An arginine partway along a helix sat at the heart of this site, where both chains of an antibody Fv could reach it. It belonged to our target, a bacteriophage protein from Burkholderia. Every structure and binding effect here came from computation rather than measurement.

Here was the target: MMDVKRSDFDGAVRKLLGAEAYESTVVLPQASIPAQCDAVARAMLLGELVSDDGEAIGIVRLIAQRLMRGVGAHGLISD

And here was the starting Fv: VH: QVQLVQSGAEVKKPGASVKVSCKASGYTLTGYHMHWVRQAPGQGLEWMGYIFLRTGKTKYNEKFRGKATMTSDTSASTAYMELSSLRSDDTAVYYCAREDLWLPGEFYWGQGTTVTVSS VL: DIVMTQSPSTLSASVGDRVTITCKASQDIYELVAWYQQKPGKAPKLLISDADYLQSGVPSRFSGSGSGTEFTLTISSLQPDDFATYFCQQALLTRWTFGQGTKLEIK

Here is the predicted structure of the unmutated complex.
């Protein structure tokens, strides 16, 4: 299965940012994915991640790269 | 354009230590992992670990824990790797490499530093 | 760790041949694989990222494909400059792992 489940992406972001920061990124379901990727990227650049879980980082990077390449909605993330 | 320039070749005796440097030029000083990868003569690539340049946080392949010590100097945009208690099987080329999160597959490699350990 | 298994370990071919190198991941890594070319005494050169994204300056005879656990690097018409060792790398985890390499030799 190539698609990332939304719950797996949400879990990865929450693990990397921490629960409080994660909750502040949830505004609208579809609109939140780019903002969550940006929040993780900024936290990584600033050294502010609360976890260095490699799989969580990899999942967020995968979605960020798909967004940058303009992958169709079916290939971005699944329910 | 990002370039990674490593320190020169080293010849060491068993039991000595060596410190390899990797200087990044171009843009950003701090927001990337600097990875270290070794390649023994005629062999494949083996990941040793990384250091996050901004904070100095490290993660090691367990094989190299206690052998390798990774440090950084953010003001000089330089990462270091020290190998201790050298043995002949530490003879290898050591590469630094970095990955950019936001550019498609941007992996940059240093030119490599040959460390030779011989009696 | 994610184990990357390349096949074949050595491949003999002639100029003009189409060659294919395969890399199998021990778990689903989506499309997060990179391919490198390495010549003796040189650092690895990135050819392809994200399974099929050809790097700038890499000849169009190089292509990549695959997703999940199986990936291929293809050279459509082998040139003299292509005789080298090739590695795959998983890029899902920050703990990088590499295939053992494929030495592409002149027949």
């Amino acid at each position: 299965m190539m698609d990332v489940k939304r719950s797996d992406f949400d879990g990865a972001v929450r693990k990397l940012l921490g629960a409080e920061a994660y909750e502040s990124t949830v505004v609208l379901p579809q609109a939140s994915i780019p903002a969550q990727c940006d929040a993780v990227a900024r936290a990584m650049l600033l050294g502010e991640l609360v976890s260095d879980d490699g799989e969580a980082i990899g999942i967020v990077r995968l979605i960020a790269q798909r967004l940058m390449r303009g992958v169709g909605a079916h290939g971005l993330i699944s329910d | 354009q990002v370039q990674l320039v490593q320190s020169g070749a080293e010849v060491k005796k068993p039991g000595a230590s060596v410190k390899v440097s990797c200087k990044a030029s171009g843009y950003t000083l701090t927001g990337y992992h600097m990875h270290w990868v070794r390649q023994a003569p005629g062999q494949g690539l083996e990941w040793m670990g990384y250091i996050f340049l901004r904070t100095g946080k490290t993660k090691y392949n367990e094989k190299f824990r206690g052998k390798a010590t990774m440090t950084s100097d953010t003001s000089a945009s330089t990462a270091y790797m020290e190998l201790s208690s050298l043995r002949s099987d530490d003879t290898a080329v050591y590469y630094c490499a970095r990955e950019d999160l936001w550019l498609p597959g941007e992996f940059y490699w240093g030119q490599g530093t040959t460390v030779t350990v011989s009696s | 760790d994610i184990v990357m298994t390349q096949s074949p370990s050595t491949l003999s071919a002639s100029v003009g041949d189409r060659v294919t190198i395969t890399c199998k991941a021990s778990q689903d890594i989506y499309e997060l694989v990179a391919w490198y070319q390495q010549k003796p005494g040189k650092a690895p050169k990135l050819l392809i990222s994200d399974a099929d994204y050809l790097q700038s300056g890499v000849p169009s005879r190089f292509s990549g494909s695959g997703s999940g656990t199986e990936f291929t690097l293809t050279i459509s018409s082998l040139q003299p400059d292509d005789f080298a060792t090739y590695f795959c790398q998983q890029a899902l985890l920050t703990r990088w792992t590499f295939g053992q390499g494929t030495k592409l030799e002149i027949k």

I'll number each chain sequentially, without an antibody scheme, and mark binder residues as heavy or light; the other numbered residues are the target's. That arginine, Arg61, met heavy Glu99, heavy Leu101 and the backbone of light Ala91.

The first step was heavy W102F + light L92F. The tryptophan had rested against Cys37, Asp38, Ala41 and Ala64, and the leucine against Gly58. The prediction marked the pair as affinity-enhancing, and it became the current lead. Heavy Phe102 touched Ala41, Val60, Arg61 and Ala64, while light Phe92 spread across Glu55, Gly58 and Ile59. A flat ring may suit the helix surface that a glycine leaves open, though neither edit was tested alone.

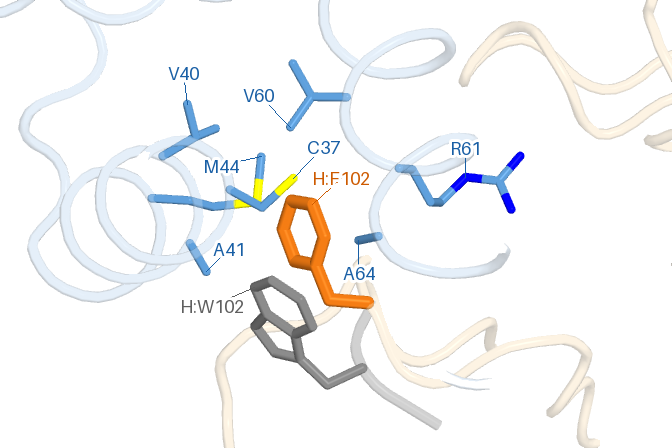
Heavy W102F is shown near Cys37, Ala41, Val60, Arg61 and Ala64, with the old side chain gray, the new one orange and target residues blue. Throughout, dashed lines are the polar contacts of just the one model drawn; the text follows the consensus of the predictions, so the two can differ.

Next, light D50N replaced an aspartate that formed a salt bridge with Arg69. This variant's predicted affinity rose above the current lead's, and the edit was kept. The asparagine hydrogen-bonded to Gln65, as did the backbone of heavy Leu101. In this setting, those bonds may have outweighed the lost charge pair.

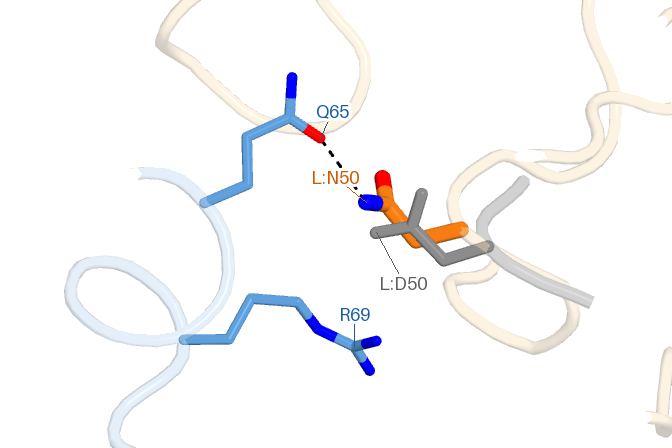
Light D50N is shown with Gln65 and Arg69.

Heavy H33L + light R95P changed two residues that had no consistent contact with the target. The computed affinity roughly equalled that of the current lead, which stayed. The leucine only grazed Arg61, and the proline made no lasting contact. Elsewhere, heavy-chain contacts came and went, perhaps cancelling out.

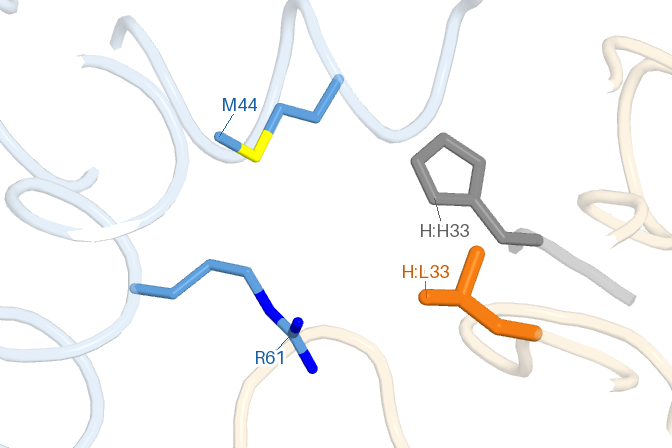
Heavy H33L is shown with Met44 and Arg61.

Heavy R54K replaced an arginine that lay against Leu45 and hydrogen-bonded to its backbone. The edit was predicted to be affinity-neutral and was set aside. The lysine hardly reached Leu45, so the arginine's contacts probably contributed little, or were offset by heavy His33 meeting Met44.

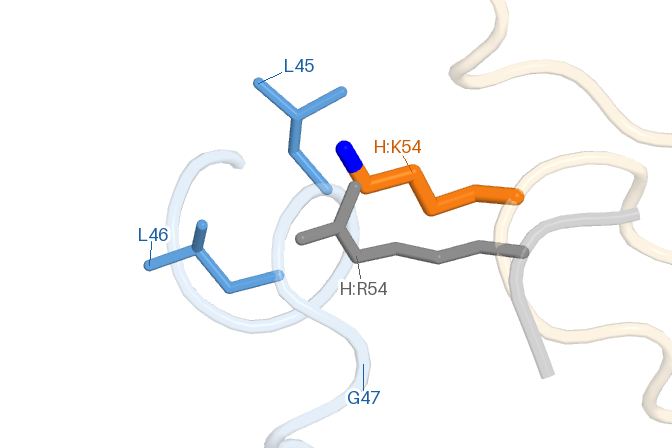
Heavy R54K appears beside Leu45, Leu46 and Gly47.

Light Y30V exchanged a tyrosine nestled against Met2, Val4 and Leu62. The variant's predicted affinity sank far below the current lead's, and it was dropped. Its placement on the target was too uncertain to describe contacts. Plausibly, a short, branched valine could not span that hydrophobic patch as a ring did.

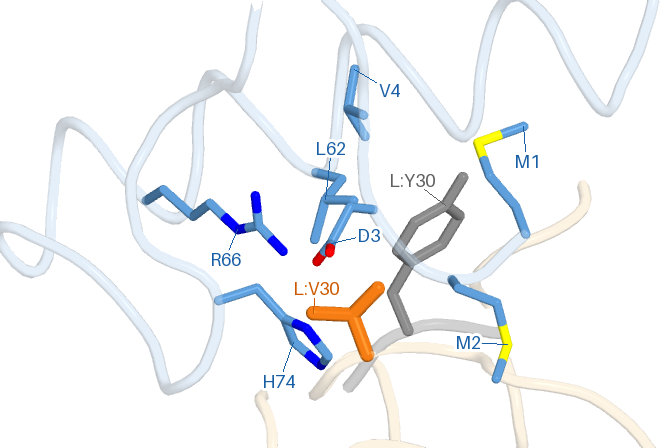
Light Y30V appears among target residues including Met2, Val4 and Leu62.

Next door, light E31I replaced a glutamate that touched Met1 and Leu62 and paired with Arg66. The modelled affinity trailed the current lead's by a wide margin, so the glutamate stayed. Isoleucine touched Met2, Leu62 and Arg66 but could form no salt bridge. Light Asp52 also lost its bridge to Arg69, and heavy Leu103 left Met68. Hydrophobic contact apparently could not substitute for charge beside these arginines.

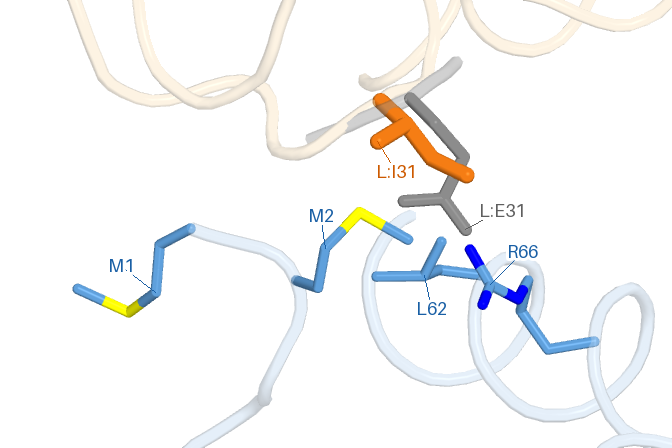
Light E31I is drawn with Met1, Met2, Leu62 and Arg66.

Light N50T then swapped the asparagine bonded to Gln65. The prediction classed it as affinity-reducing, and it was not kept. Threonine hydrogen-bonded to Arg69 instead. It offered neither asparagine's bond to Gln65 nor aspartate's charge, which may explain the loss.

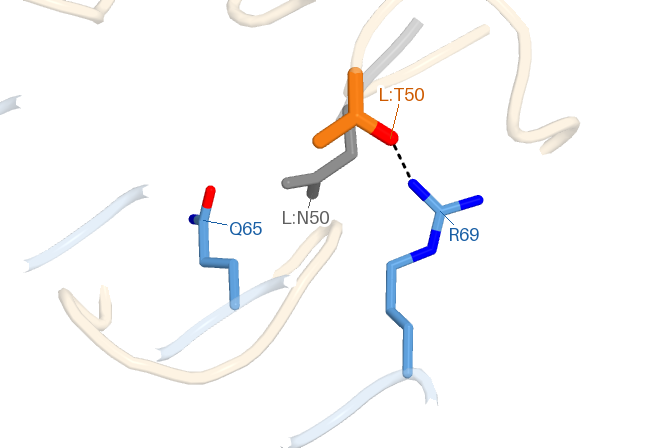
Light N50T is drawn with Gln65 and Arg69.

Light L93D replaced a leucine lying against Gly54 and Glu55. This variant's expected affinity climbed above the current lead's, and it took over. The aspartate kept both contacts but put a negative charge near Glu55, so its own contacts did not explain the gain. Changes elsewhere may have helped: light Gln27 hydrogen-bonded to Glu55, heavy Lys57 met Gly47, and heavy Lys59 settled against Asp52.

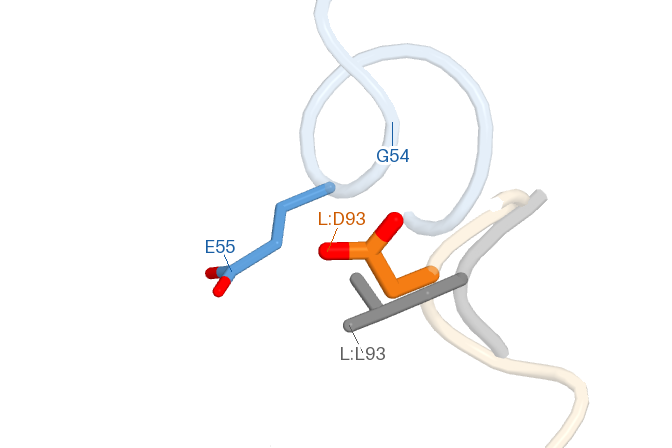
Light L93D is shown beside Gly54 and Glu55.

The following step, heavy P104N, changed a proline resting on Gln65 and Arg69. Its computed affinity about matched the current lead's, and the proline remained. Asparagine retained only the Arg69 contact. Light Asn50 lost its bond to Gln65, while light Glu31 left Leu62 and gained a salt bridge to Arg69, possibly an even trade.

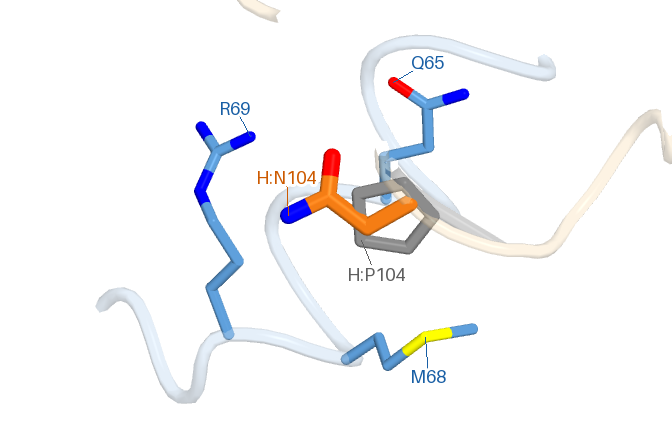
Heavy P104N appears with Gln65, Met68 and Arg69.

Then came heavy L101V + light Y30H. The leucine had touched Met44 and Arg61, with its backbone bonded to Arg61 and Gln65; the tyrosine had covered Met2, Val4 and Leu62. The pair was predicted to be affinity-reducing and was discarded. Valine lost the packing against Arg61 and the bond to Gln65, and histidine held only Leu62. Both smaller side chains covered less of the target, so either could have been responsible.

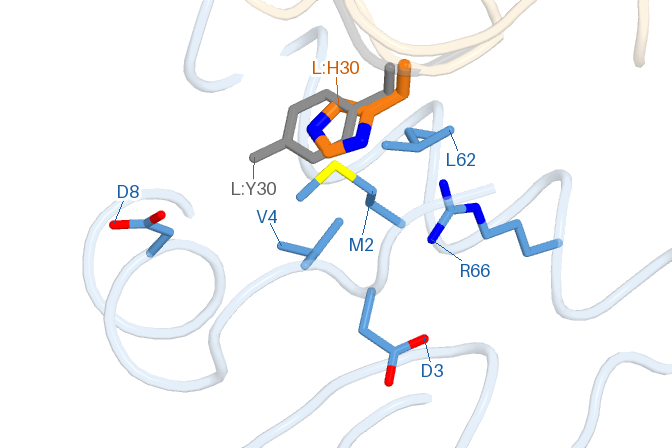
Light Y30H is shown with target residues including Met2, Val4 and Leu62.

Light D28S + D93Y replaced two aspartates, the first against Met2 and the second against Gly54 and Glu55. The variant's predicted affinity stayed about level with the current lead's, and neither edit was adopted. Serine only brushed Met2, while tyrosine kept both neighbours. Removing the like charge near Glu55 brought no net benefit, though the serine could have masked one.

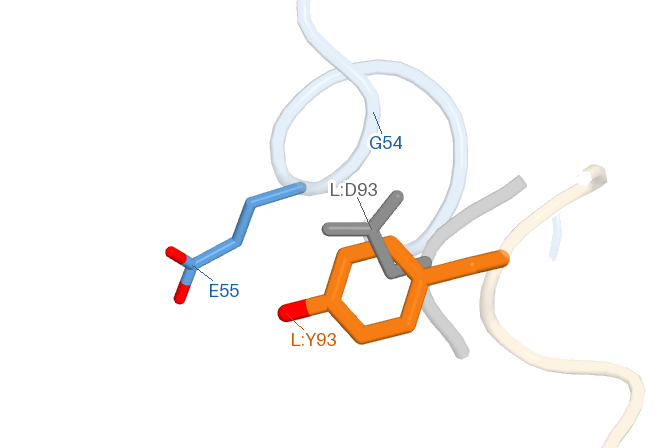
Light D93Y is drawn beside Gly54 and Glu55.

Heavy G31V added a side chain where glycine had scarcely reached Leu45. The modelled affinity was essentially that of the current lead, so glycine stayed. Yet valine touched Ala41, Met44 and Leu45. The contacts did not explain why that extra packing went unrewarded.

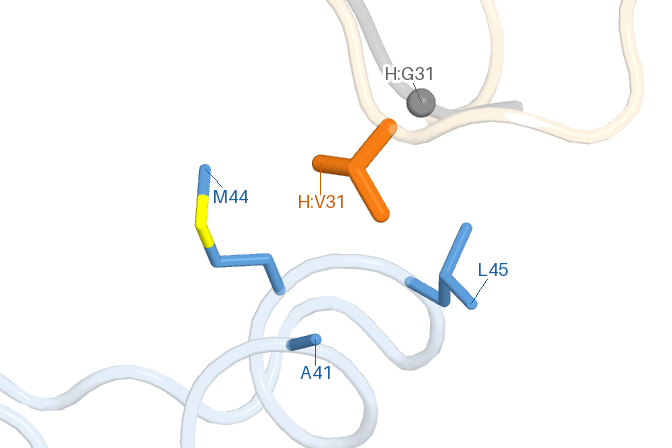
Heavy G31V is shown with Ala41, Met44 and Leu45.

Heavy E99T + light Y30F changed the glutamate salt-bridged to Arg61 and the tyrosine on Met2, Val4 and Leu62. The prediction was affinity-neutral, and the current lead stood. Threonine hydrogen-bonded to Arg61, and phenylalanine preserved the tyrosine's contacts. Unless the edits offset each other, this suggested that the ring mattered more than its hydroxyl, and that Arg61 could accept a neutral polar partner.

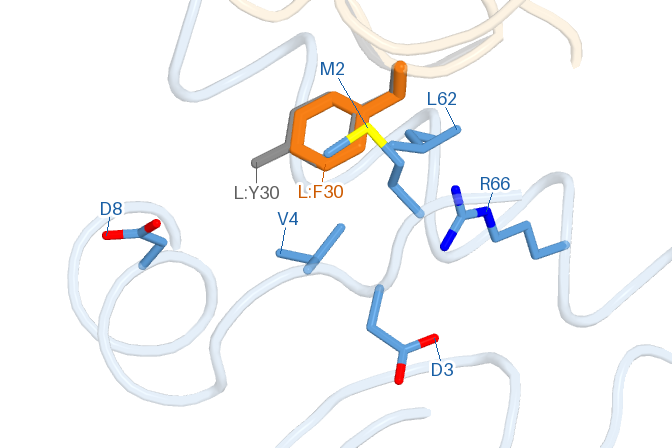
Light Y30F appears with target residues including Met2, Val4 and Leu62.

Light N50D put the original aspartate back in place of the asparagine bonded to Gln65. This variant's expected affinity held roughly level with the current lead's, and asparagine was retained. The salt bridge to Arg69 returned, while light Glu31 lost contact with Leu62. Asparagine's earlier advantage may therefore have depended on the rest of the binder, which now carried light Asp93.

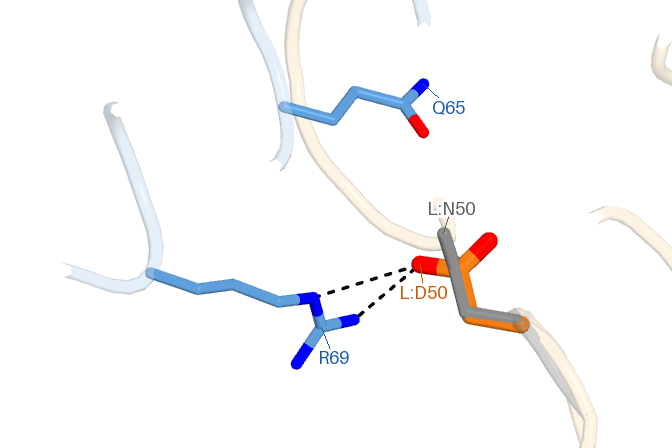
Light N50D appears beside Gln65 and Arg69.

Light L32Q replaced a leucine touching Leu62. The predicted affinity was on a par with the current lead's, and the leucine stayed. Glutamine kept that contact and added a hydrogen bond to Gln65, which perhaps only repaid the cost of stripping water from its amide.

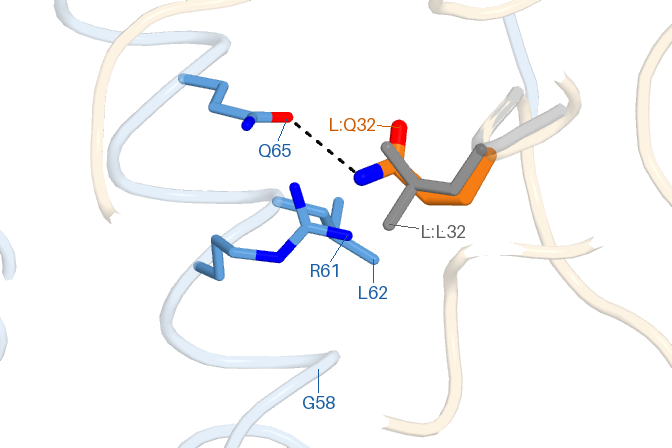
Light L32Q is drawn with Gly58, Arg61, Leu62 and Gln65.

The best design overall carried heavy W102F with light D50N + L92F + L93D. It was predicted to bind far better than the start, with a confidently modelled interface.

Here was its sequence: VH: QVQLVQSGAEVKKPGASVKVSCKASGYTLTGYHMHWVRQAPGQGLEWMGYIFLRTGKTKYNEKFRGKATMTSDTSASTAYMELSSLRSDDTAVYYCAREDLFLPGEFYWGQGTTVTVSS VL: DIVMTQSPSTLSASVGDRVTITCKASQDIYELVAWYQQKPGKAPKLLISNADYLQSGVPSRFSGSGSGTEFTLTISSLQPDDFATYFCQQAFDTRWTFGQGTKLEIK

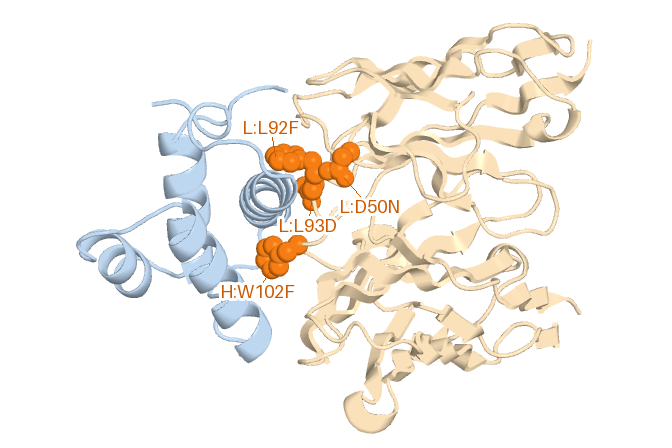
The whole final complex shows the target in pale blue, the binder in pale orange and the side chains that differ from the start as orange spheres.

So what did this target want? Most clearly, the predictions favored a tyrosine-sized aromatic ring at light 30, across Met2, Val4 and Leu62, and a glutamate at light 31, facing Arg66. Around Arg61, the favored design had a polar partner at heavy 99 and leucine at heavy 101, with phenylalanines at heavy 102 and light 92 that were supported only as a pair. At light 50, the predictions favored asparagine for Gln65, although aspartate for Arg69 did as well in the later design. At light 93 they preferred aspartate to leucine, without clearly requiring its charge.

They argued against shrinking the ring at light 30, making light 31 hydrophobic, or placing threonine at light 50. And as heavy 31 and light 32 illustrated, an added contact did not by itself improve predicted binding.